# Designing a minibinder against a fungal phosphodiesterase

The target was the 2',3'-cyclic-nucleotide 3'-phosphodiesterase of Phaeosphaeria nodorum.

Target sequence: MPGSSLWLLPPKSHRLNSILPTLIDQTSSHFGSAHRFLPHVTITSEISPSTHSPNPQAWLDSLEISSGDKIEVMFEKLASEDVFFRKLYIKCHKTEGLKKLAVLCRREVEGFGEEREAAKWATESYNPHLSLLYHDCPSIDASGLAEIEKLAQSTGVNLNGQSDLGGWSGGRLVLVPTDKSIDQWSPIAEREL

Starting binder: MSEIRKELEEILKDIDKILKELMLIPGEAGSMYGATKESQKLIDILDKLYKIRRKIKEILKKI

Co-folded model of the target and the binder:
């Protein structure tokens, strides 16, 4: 059964918290999608609700996340696929801190409890990204990508990962039940990193 | 309105109803690379239904 996701969000004070919702809204309106969602980089998904029940916050707090490794989200470029949930997104570099966080969190998923299995998944399969559009349309062509690149630049986002608006350090790890409609995706626990 | 148009509109309505229910099952796992085999099967079905829906909409534009 699909279940909950762990998302990495910008730190509370980061300007991307106000900029990225605007970019998602403008991108989605441009392509005709009604779906809106909190800007996030998914760390992992498919966490059974029974794993964090009955106290999701206590469960999240119990995760042994190393404070010594810097967690960095660094934007790389726009990408598009003919897949509803990956229609248009900002691809992110798989930085060491992000990869280690993904390994730790993936071990909470059935079938990945062994570190070797989670690490293999993080290396071979995990590709961090920040979605801008969920939609039933073909892949966005070069012209459409160029339009959204201009839009991102006008909001101040640096899609090439440079400067303060090209990503973030640390952030907030949030637990979200995502076995719901998109408009009901809402964090039920949060932990600063 | 032609009989064919009505039939396609009814099929489209049924597909939309199925998609609304199916989207909830994979949820955000559909965004993630490397979903489990069970989730990936559902994601693949969902994507096929979206492509069928798209084709029907294109046919309706032509008639």
């Amino acid at each position: 059964m699909p279940g909950s996701s762990l998302w990495l969000l910008p730190p509370k004070s980061h300007r991307l918290n106000s900029i990225l919702p605007t970019l998602i809204d403008q991108t989605s309106s441009h392509f005709g999608s009604a779906h809106r969602f909190l800007p996030h980089v998914t760390i992992t998904s498919e966490i059974s609700p029974s794993t964090h029940s009955p106290n999701p916050q206590a469960w999240l707090d119990s995760l042994e996340i190393s404070s010594g490794d810097k967690i960095e989200v660094m934007f790389e470029k726009l990408a598009s696929e003919d897949v509803f949930f990956r229609k248009l997104y900002i691809k992110c570099h798989k930085t060491e801190g992000l990869k280690k966080l993904a390994v730790l969190c993936r071990r909470e998923v059935e079938g990945f409890g062994e570190e070797r299995e989670a690490a293999k998944w993080a290396t071979e399969s995990y590709n961090p990204h920040l979605s801008l559009l969920y939609h039933d349309c073909p892949s966005i062509d070069a012209s459409g990508l160029a339009e959204i690149e201009k839009l991102a630049q006008s909001t101040g986002v640096n899609l090439n990962g440079q400067s303060d608006l090209g990503g973030w350090s640390g952030g907030r790890l949030v637990l979200v039940p995502t076995d719901k409609s998109i408009d009901q995706w809402s964090p039920i626990a949060e932990r600063e990193l | 309105m032609s009989e064919i148009r009505k039939e396609l509109e009814e099929i489209l309505k049924d597909i939309d109803k199925i998609l609304k229910e199916l989207m909830l099952i994979p949820g955000e796992a559909g965004s993630m690379y490397g979903a489990t085999k069970e989730s990936q099967k559902l994601i693949d079905i969902l994507d096929k239904l979206y492509k069928i829906r798209r084709k029907i909409k294109e046919i309706l534009k032509k008639i």

All structures here were modelled, and the effects on binding are predictions that no experiment has tested.

## The binder's loop and its neighbours

The first candidate carried D14E/E28D/Y33A. In the parent (the best design so far), D14 had no lasting contact, E28 hydrogen-bonded to target S5, W7, T42 and the T178 backbone, and Y33 bonded to target E81 and Y89. The candidate was predicted to bind more weakly. D28 kept the side-chain bonds, but A33 touched only target N127, making the lost tyrosine the likelier cause.

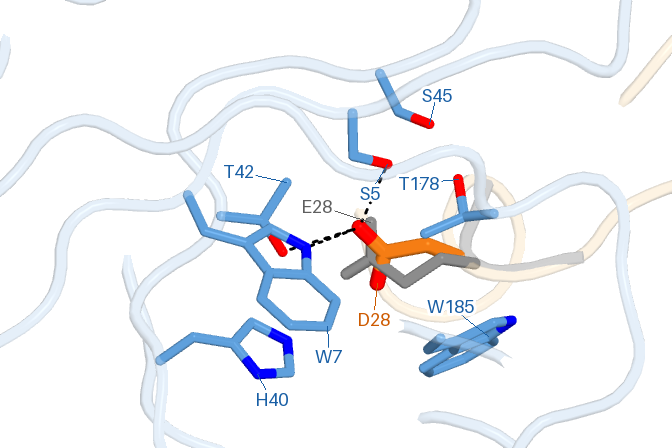
E28D, with the old side chain gray, the new one orange, and target residues including S5, W7 and T42 blue. Here and below, any dashes link polar atoms that lie close in one sampled model; the description keeps to bonds found in a majority of the models.

M32V/S39F replaced a loop methionine lying against target T44, S45, E46 and W121, and a second-helix serine bonded to target E46. The model had it binding far more weakly. V32 reached only target T42, while F39 met target M1, P2 and E46 without a hydrogen bond. A short, branched valine probably could not fill methionine's space, and phenylalanine had no hydroxyl to offer.

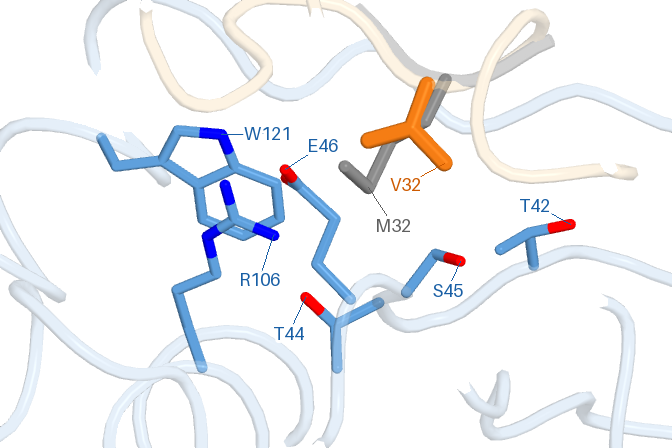
M32V among target T42, T44, S45, E46 and W121.

L24I/E28D/Y33P revisited binder E28 and Y33 and altered L24, which rested against target K180 and S181 from the first helix. It was expected to bind more weakly. I24 gained a backbone bond to target K180, but P33 touched only target N127, and binder S31 lost its bonds to target H129. Proline's rigid backbone may have distorted the loop.

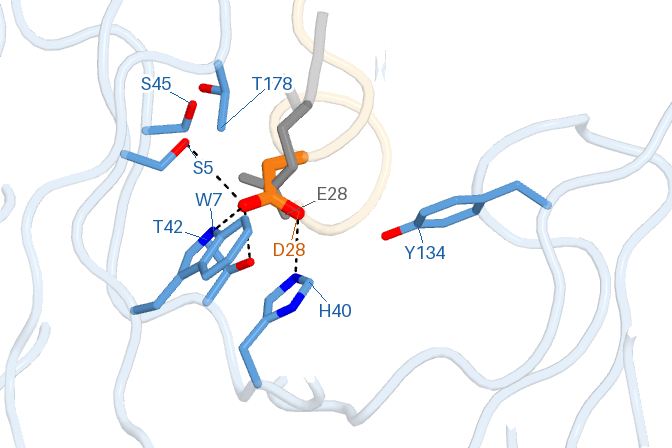
E28D beside target S5, W7, H40 and T42.

M32H/S39Y/R53K changed binder M32 and S39, both neighbours of target E46, along with R53, a second-helix residue salt-bridged to target D136. This candidate was computed to bind more weakly. K53 preserved the bridge, H32 engaged only target S45, and Y39 bonded to the target's M1 backbone instead of E46. Reduced packing at 32 and the lost bond at 39 were plausible costs.

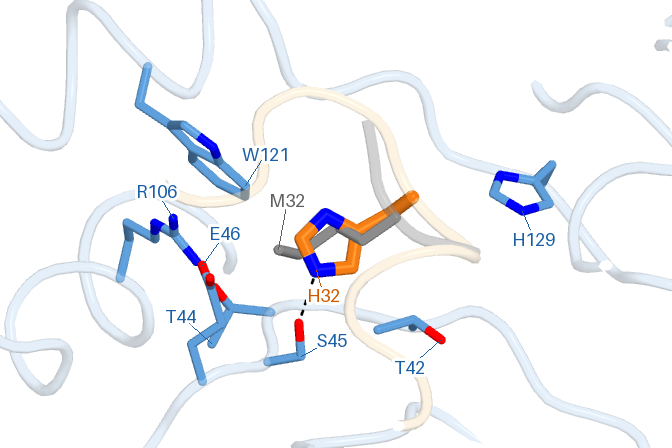
M32H with target T44, S45, E46 and W121.

In M23L/M32Q/Y33M, changes to the loop's M32 and Y33 joined one at first-helix M23, which touched target F84 and F85. Predicted binding was about unchanged, and the parent stayed. L23 retained both aromatic partners, Q32 bonded to target S45 and E46, and M33 lay along target R86, Y89, N127 and H129. Flexible, unbranched replacements apparently suited the loop, even without tyrosine's hydrogen bonds.

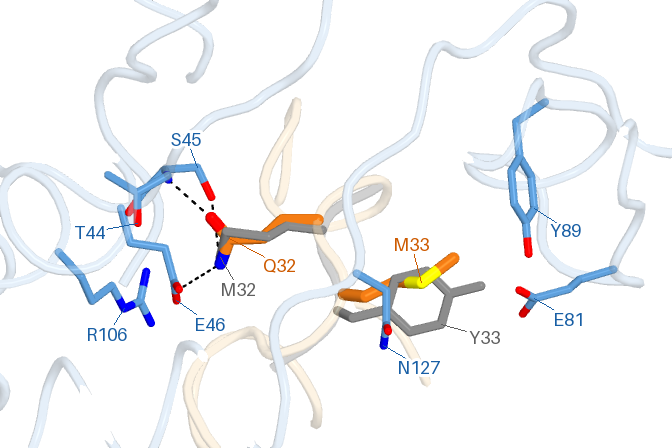
Y33M and M32Q near target S45, E46, Y89 and N127.

G27N/G30F/Y33Q replaced Y33 and two loop glycines: G27 grazed target F85, T178 and W185, while the G30 backbone bonded to target R86. The result was predicted to bind more weakly. N27 and F30 both contacted target F85, and Q33 bonded to target E81 and N127, but binder L24 left target K180 and S181. Glycine allows unusual backbone angles, so the added side chains may have strained the loop.

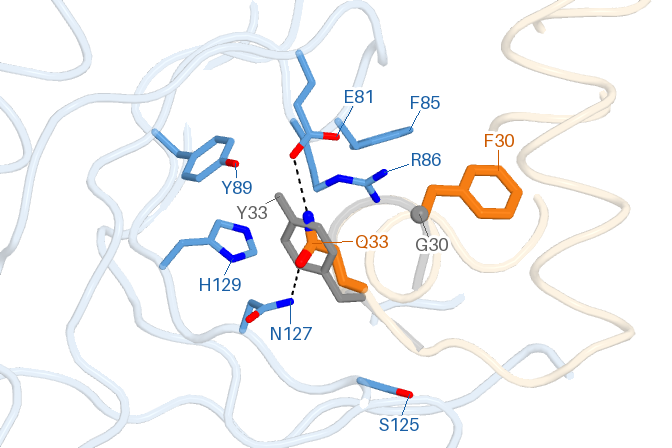
Y33Q and G30F with target E81, F85, R86 and N127.

Next came S31W/M32Y/T36N, all in the loop. S31 had bonded to target H129, M32 had touched target T44 and W121, and T36 had bonded to target E46. By prediction, it bound far more weakly. W31 and Y32 made extensive contacts, both reaching target W121, and N36 kept the E46 bonds, but binder E28 lost target T178. Adjacent bulky rings may have displaced the loop.

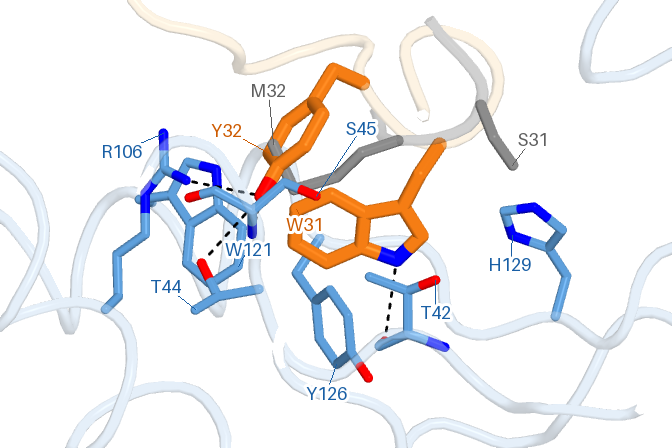
S31W and M32Y among target T42, T44, R106, W121 and H129.

L12I/M32L/Y33G altered binder L12, which had no stable target partner, M32 beside target W121, and Y33 beside target E81. The candidate was modelled to bind more weakly. I12 stayed uninvolved, L32 exchanged target E46 and W121 for T42 and Y126, and G33 offered only a backbone bond to target W121. Removing the side chain at 33 probably left the loop less supported.

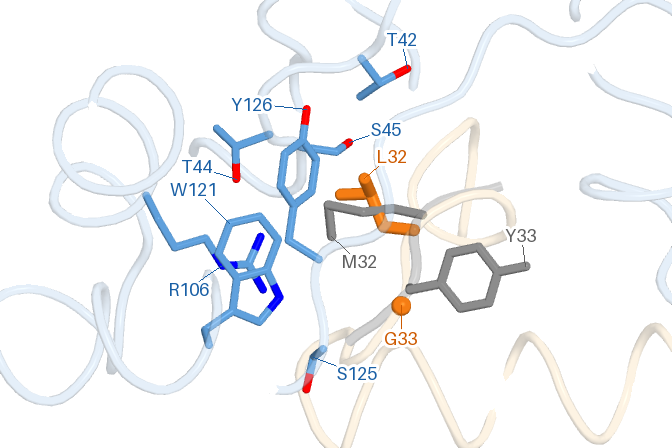
M32L and Y33G near target T42, T44, W121 and Y126.

E28D/S39T shortened the acid bonded to target S5, W7 and T42 and added a methyl group to the serine bonded to target E46. It was predicted to bind more tightly and became the parent. Both new residues kept those bonds, while binder M32 gained contact with target T42, and binder Y33 settled against target Y89 and Y126. The loop may have seated better, though neither change could be credited alone.

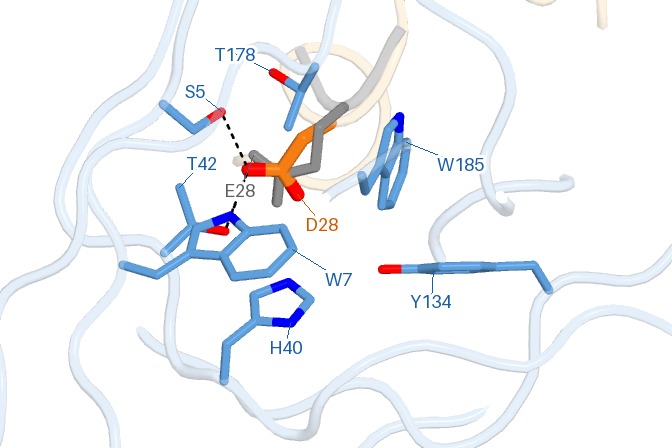
E28D with target S5, W7, T42, T178 and W185.

## The helices and the loop between them

On this parent, L24I/Y33R/R53K changed residues that touched target K180 and S181, bonded to target E81 and Y89, and paired with target D136, respectively. The candidate was expected to bind more weakly. K53 held its bridge, I24 lost target S181 and its backbone bond to K180, and R33 paired with target E81 close to the positive R86. That repulsion may have offset the new salt bridge, leaving the other losses uncompensated.

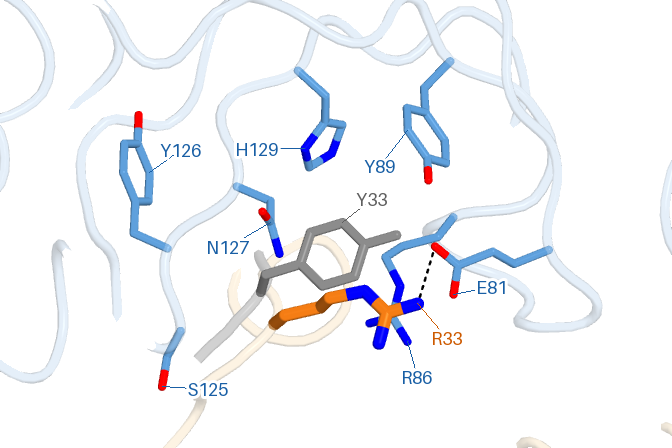
Y33R beside target E81, R86 and Y89.

L24I/D47N/R53K repeated two of those changes and neutralized second-helix D47, which touched target V83 and bonded to the F84 backbone. Computed binding hardly moved, so the parent remained. I24 still touched target K180, N47 kept the hydrogen bond, and K53 kept the salt bridge. The charge at 47 seemed dispensable.

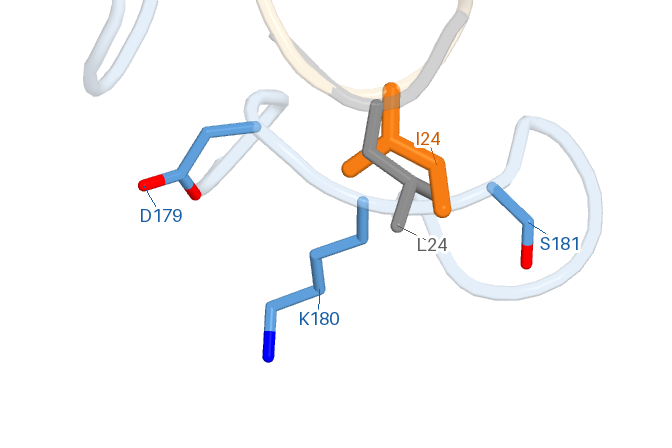
L24I next to target D179, K180 and S181.

Y33W/D47N/R53K combined the same second-helix changes with a larger ring in place of the tyrosine bonded to target E81 and Y89. It was predicted to bind about as tightly as the parent and was set aside. W33 lay against target R86, Y89, N127 and H129, suggesting again that packing could substitute for tyrosine's hydrogen bonds.

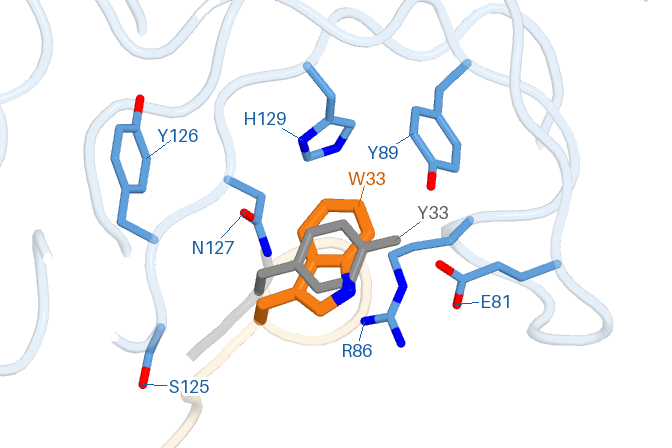
Y33W among target R86, Y89, N127 and H129.

M23F/D28N/T36N altered the binder's contacts with target F84, with S5, W7 and T42, and with E46, respectively. The model indicated that it would bind more weakly. Yet F23 added target F85, S181 and I182, and both asparagines preserved their predecessors' hydrogen bonds. These contacts did not explain the result, although losing the charge at 28 may have mattered.

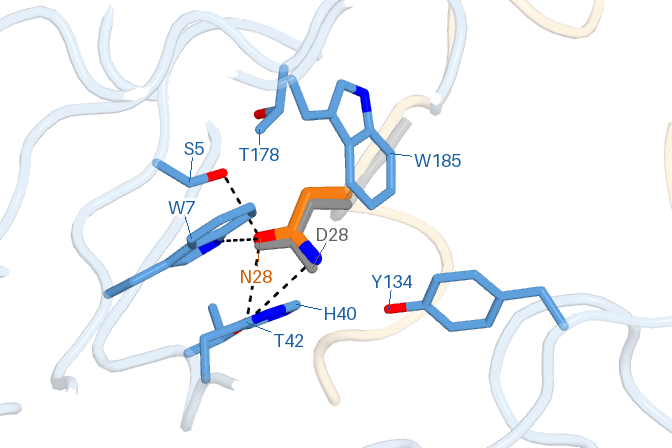
D28N with target S5, W7, H40 and T42.

D28W/G34Y/Y50H replaced the hydrogen-bonding aspartate, a loop glycine whose backbone bonded to target R106 and W121, and a second-helix tyrosine touching target F84 and D136. This design was predicted to bind far more weakly. It could not be placed reliably on the target, so its contacts were unknown. Large rings at 28 and 34 may have kept the loop from fitting.

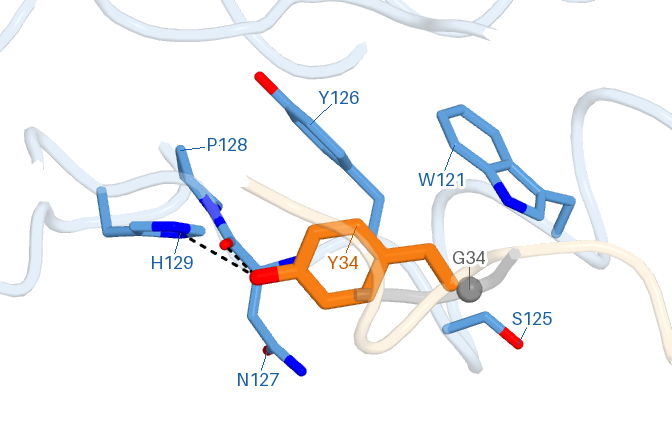
G34Y near target W121, S125, Y126 and N127.

L24I/P26I/Y33R returned to binder L24, beside target K180, and Y33, bonded to target E81, and replaced a first-helix proline that brushed target P2 and F85. Computed to bind more tightly, it became the parent. I24 kept leucine's contacts, I26 rested on target F85, and R33 paired with target E81 near R86. Since L24I/Y33R had fared worse alongside the otherwise tolerated R53K, P26I was the likeliest source of the gain.

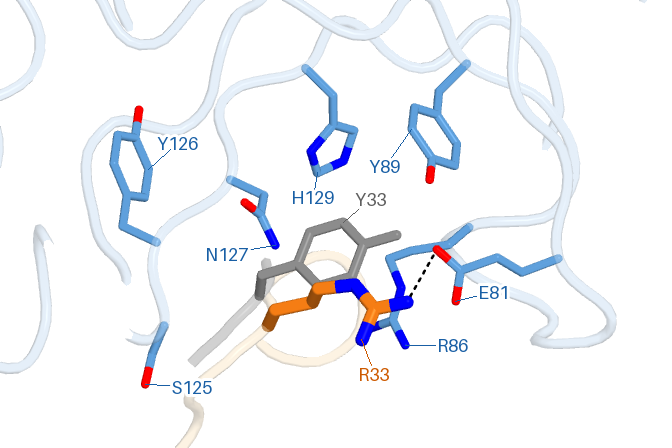
Y33R with target E81, R86 and N127.

R33P/T39A/R53K removed the arginine paired with target E81 and the hydroxyl bonded to target E46, and swapped a partner of target D136. The candidate was predicted to bind more weakly. P33 touched only target R86 and A39 only target P2, while K53 retained its bridge. Lost polar interactions and a stiffer loop were both plausible causes.

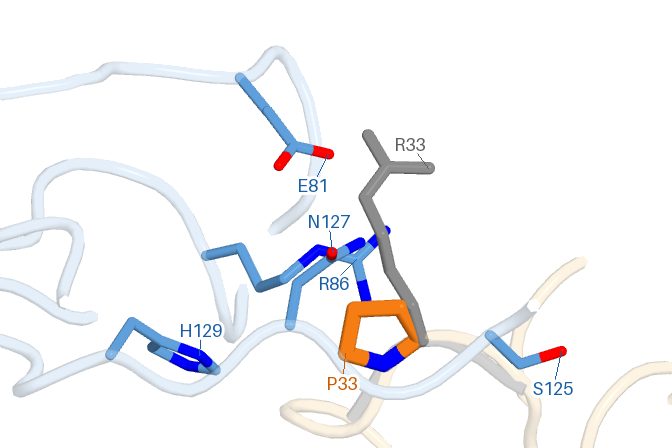
R33P beside target E81, R86 and N127.

I24L/R33W/T39S restored the original residues facing target K180 and E46 and replaced the arginine facing target E81. Modelled binding was essentially level, and the parent was kept. L24 still touched target K180, S39 bonded to target E46, and W33 spread over target R86, Y89, N127 and H129. Broader packing may have balanced the lost salt bridge.

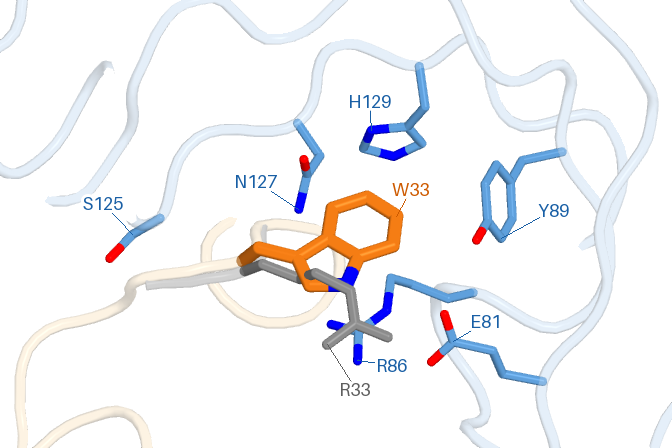
R33W among target R86, Y89, N127 and H129.

E7I/R33N/L46F changed first-helix E7, which lacked a lasting contact, R33 between target E81 and R86, and second-helix L46 against target F85. It was predicted to bind slightly more tightly and was carried forward. I7 found no partner, N33 bonded to target N127, and F46 reached both target F84 and F85. Relief of charge repulsion or added aromatic packing could explain the small gain.

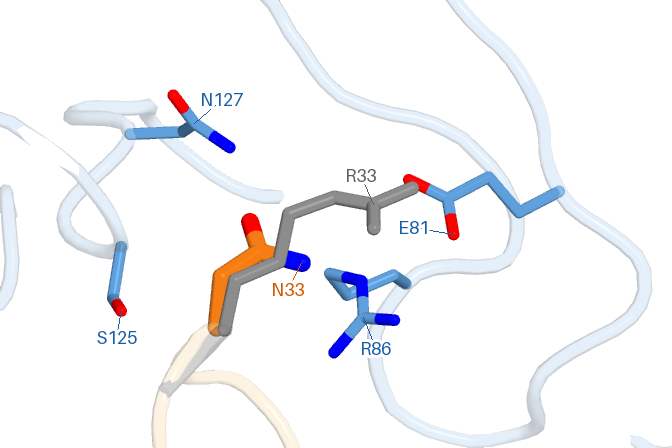
R33N with target E81, R86, S125 and N127.

## The whole interface

That candidate was the best overall. It differed from the start by E7I/L24I/P26I/E28D/Y33N/S39T/L46F and was predicted to bind far more tightly, with a confidently modelled interface.

Final binder: MSEIRKILEEILKDIDKILKELMIIIGDAGSMNGATKETQKLIDIFDKLYKIRRKIKEILKKI

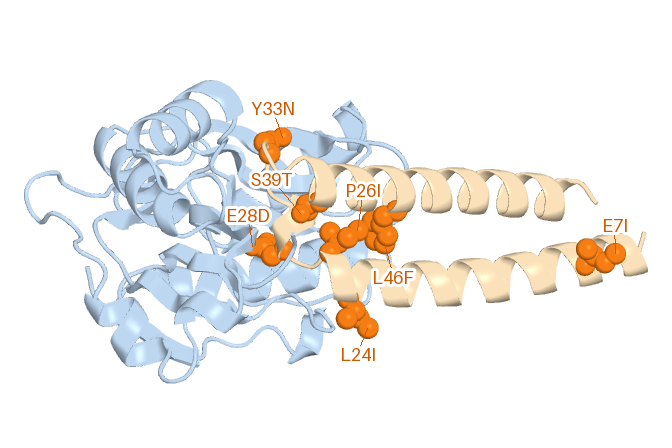
The final complex, with the target pale blue, the binder pale orange and side chains differing from the start as orange spheres.

The predictions favored a closely fitting loop: an acid at binder position 28, aspartate in the best design, bonding to target S5, W7 and T42, and an unbranched methionine or glutamine at 32 along target T44 and S45. Binder S31 and G34 supplied backbone bonds, while T36 and a small hydroxyl residue at 39 held target E46. Position 33 was more permissive, accommodating tyrosine, tryptophan, methionine, asparagine and, depending on accompanying changes, arginine.

On the helices, the models favored hydrophobic residues at binder positions 23, 46 and 50 around target F84 and F85, leucine or isoleucine at 24 against target K180, and positive charges at 53 and 54 facing target D136 and D82. Isoleucine at 26 probably helped, although its direct contact did not persist in the final model.

The predictions argued against alanine, glycine or proline at binder position 33, branched or ring-bearing residues at 32, rings or alanine at 39, and bulky side chains at 28, 30, 31 or 34. Because the changes came in groups, these preferences remain inferences.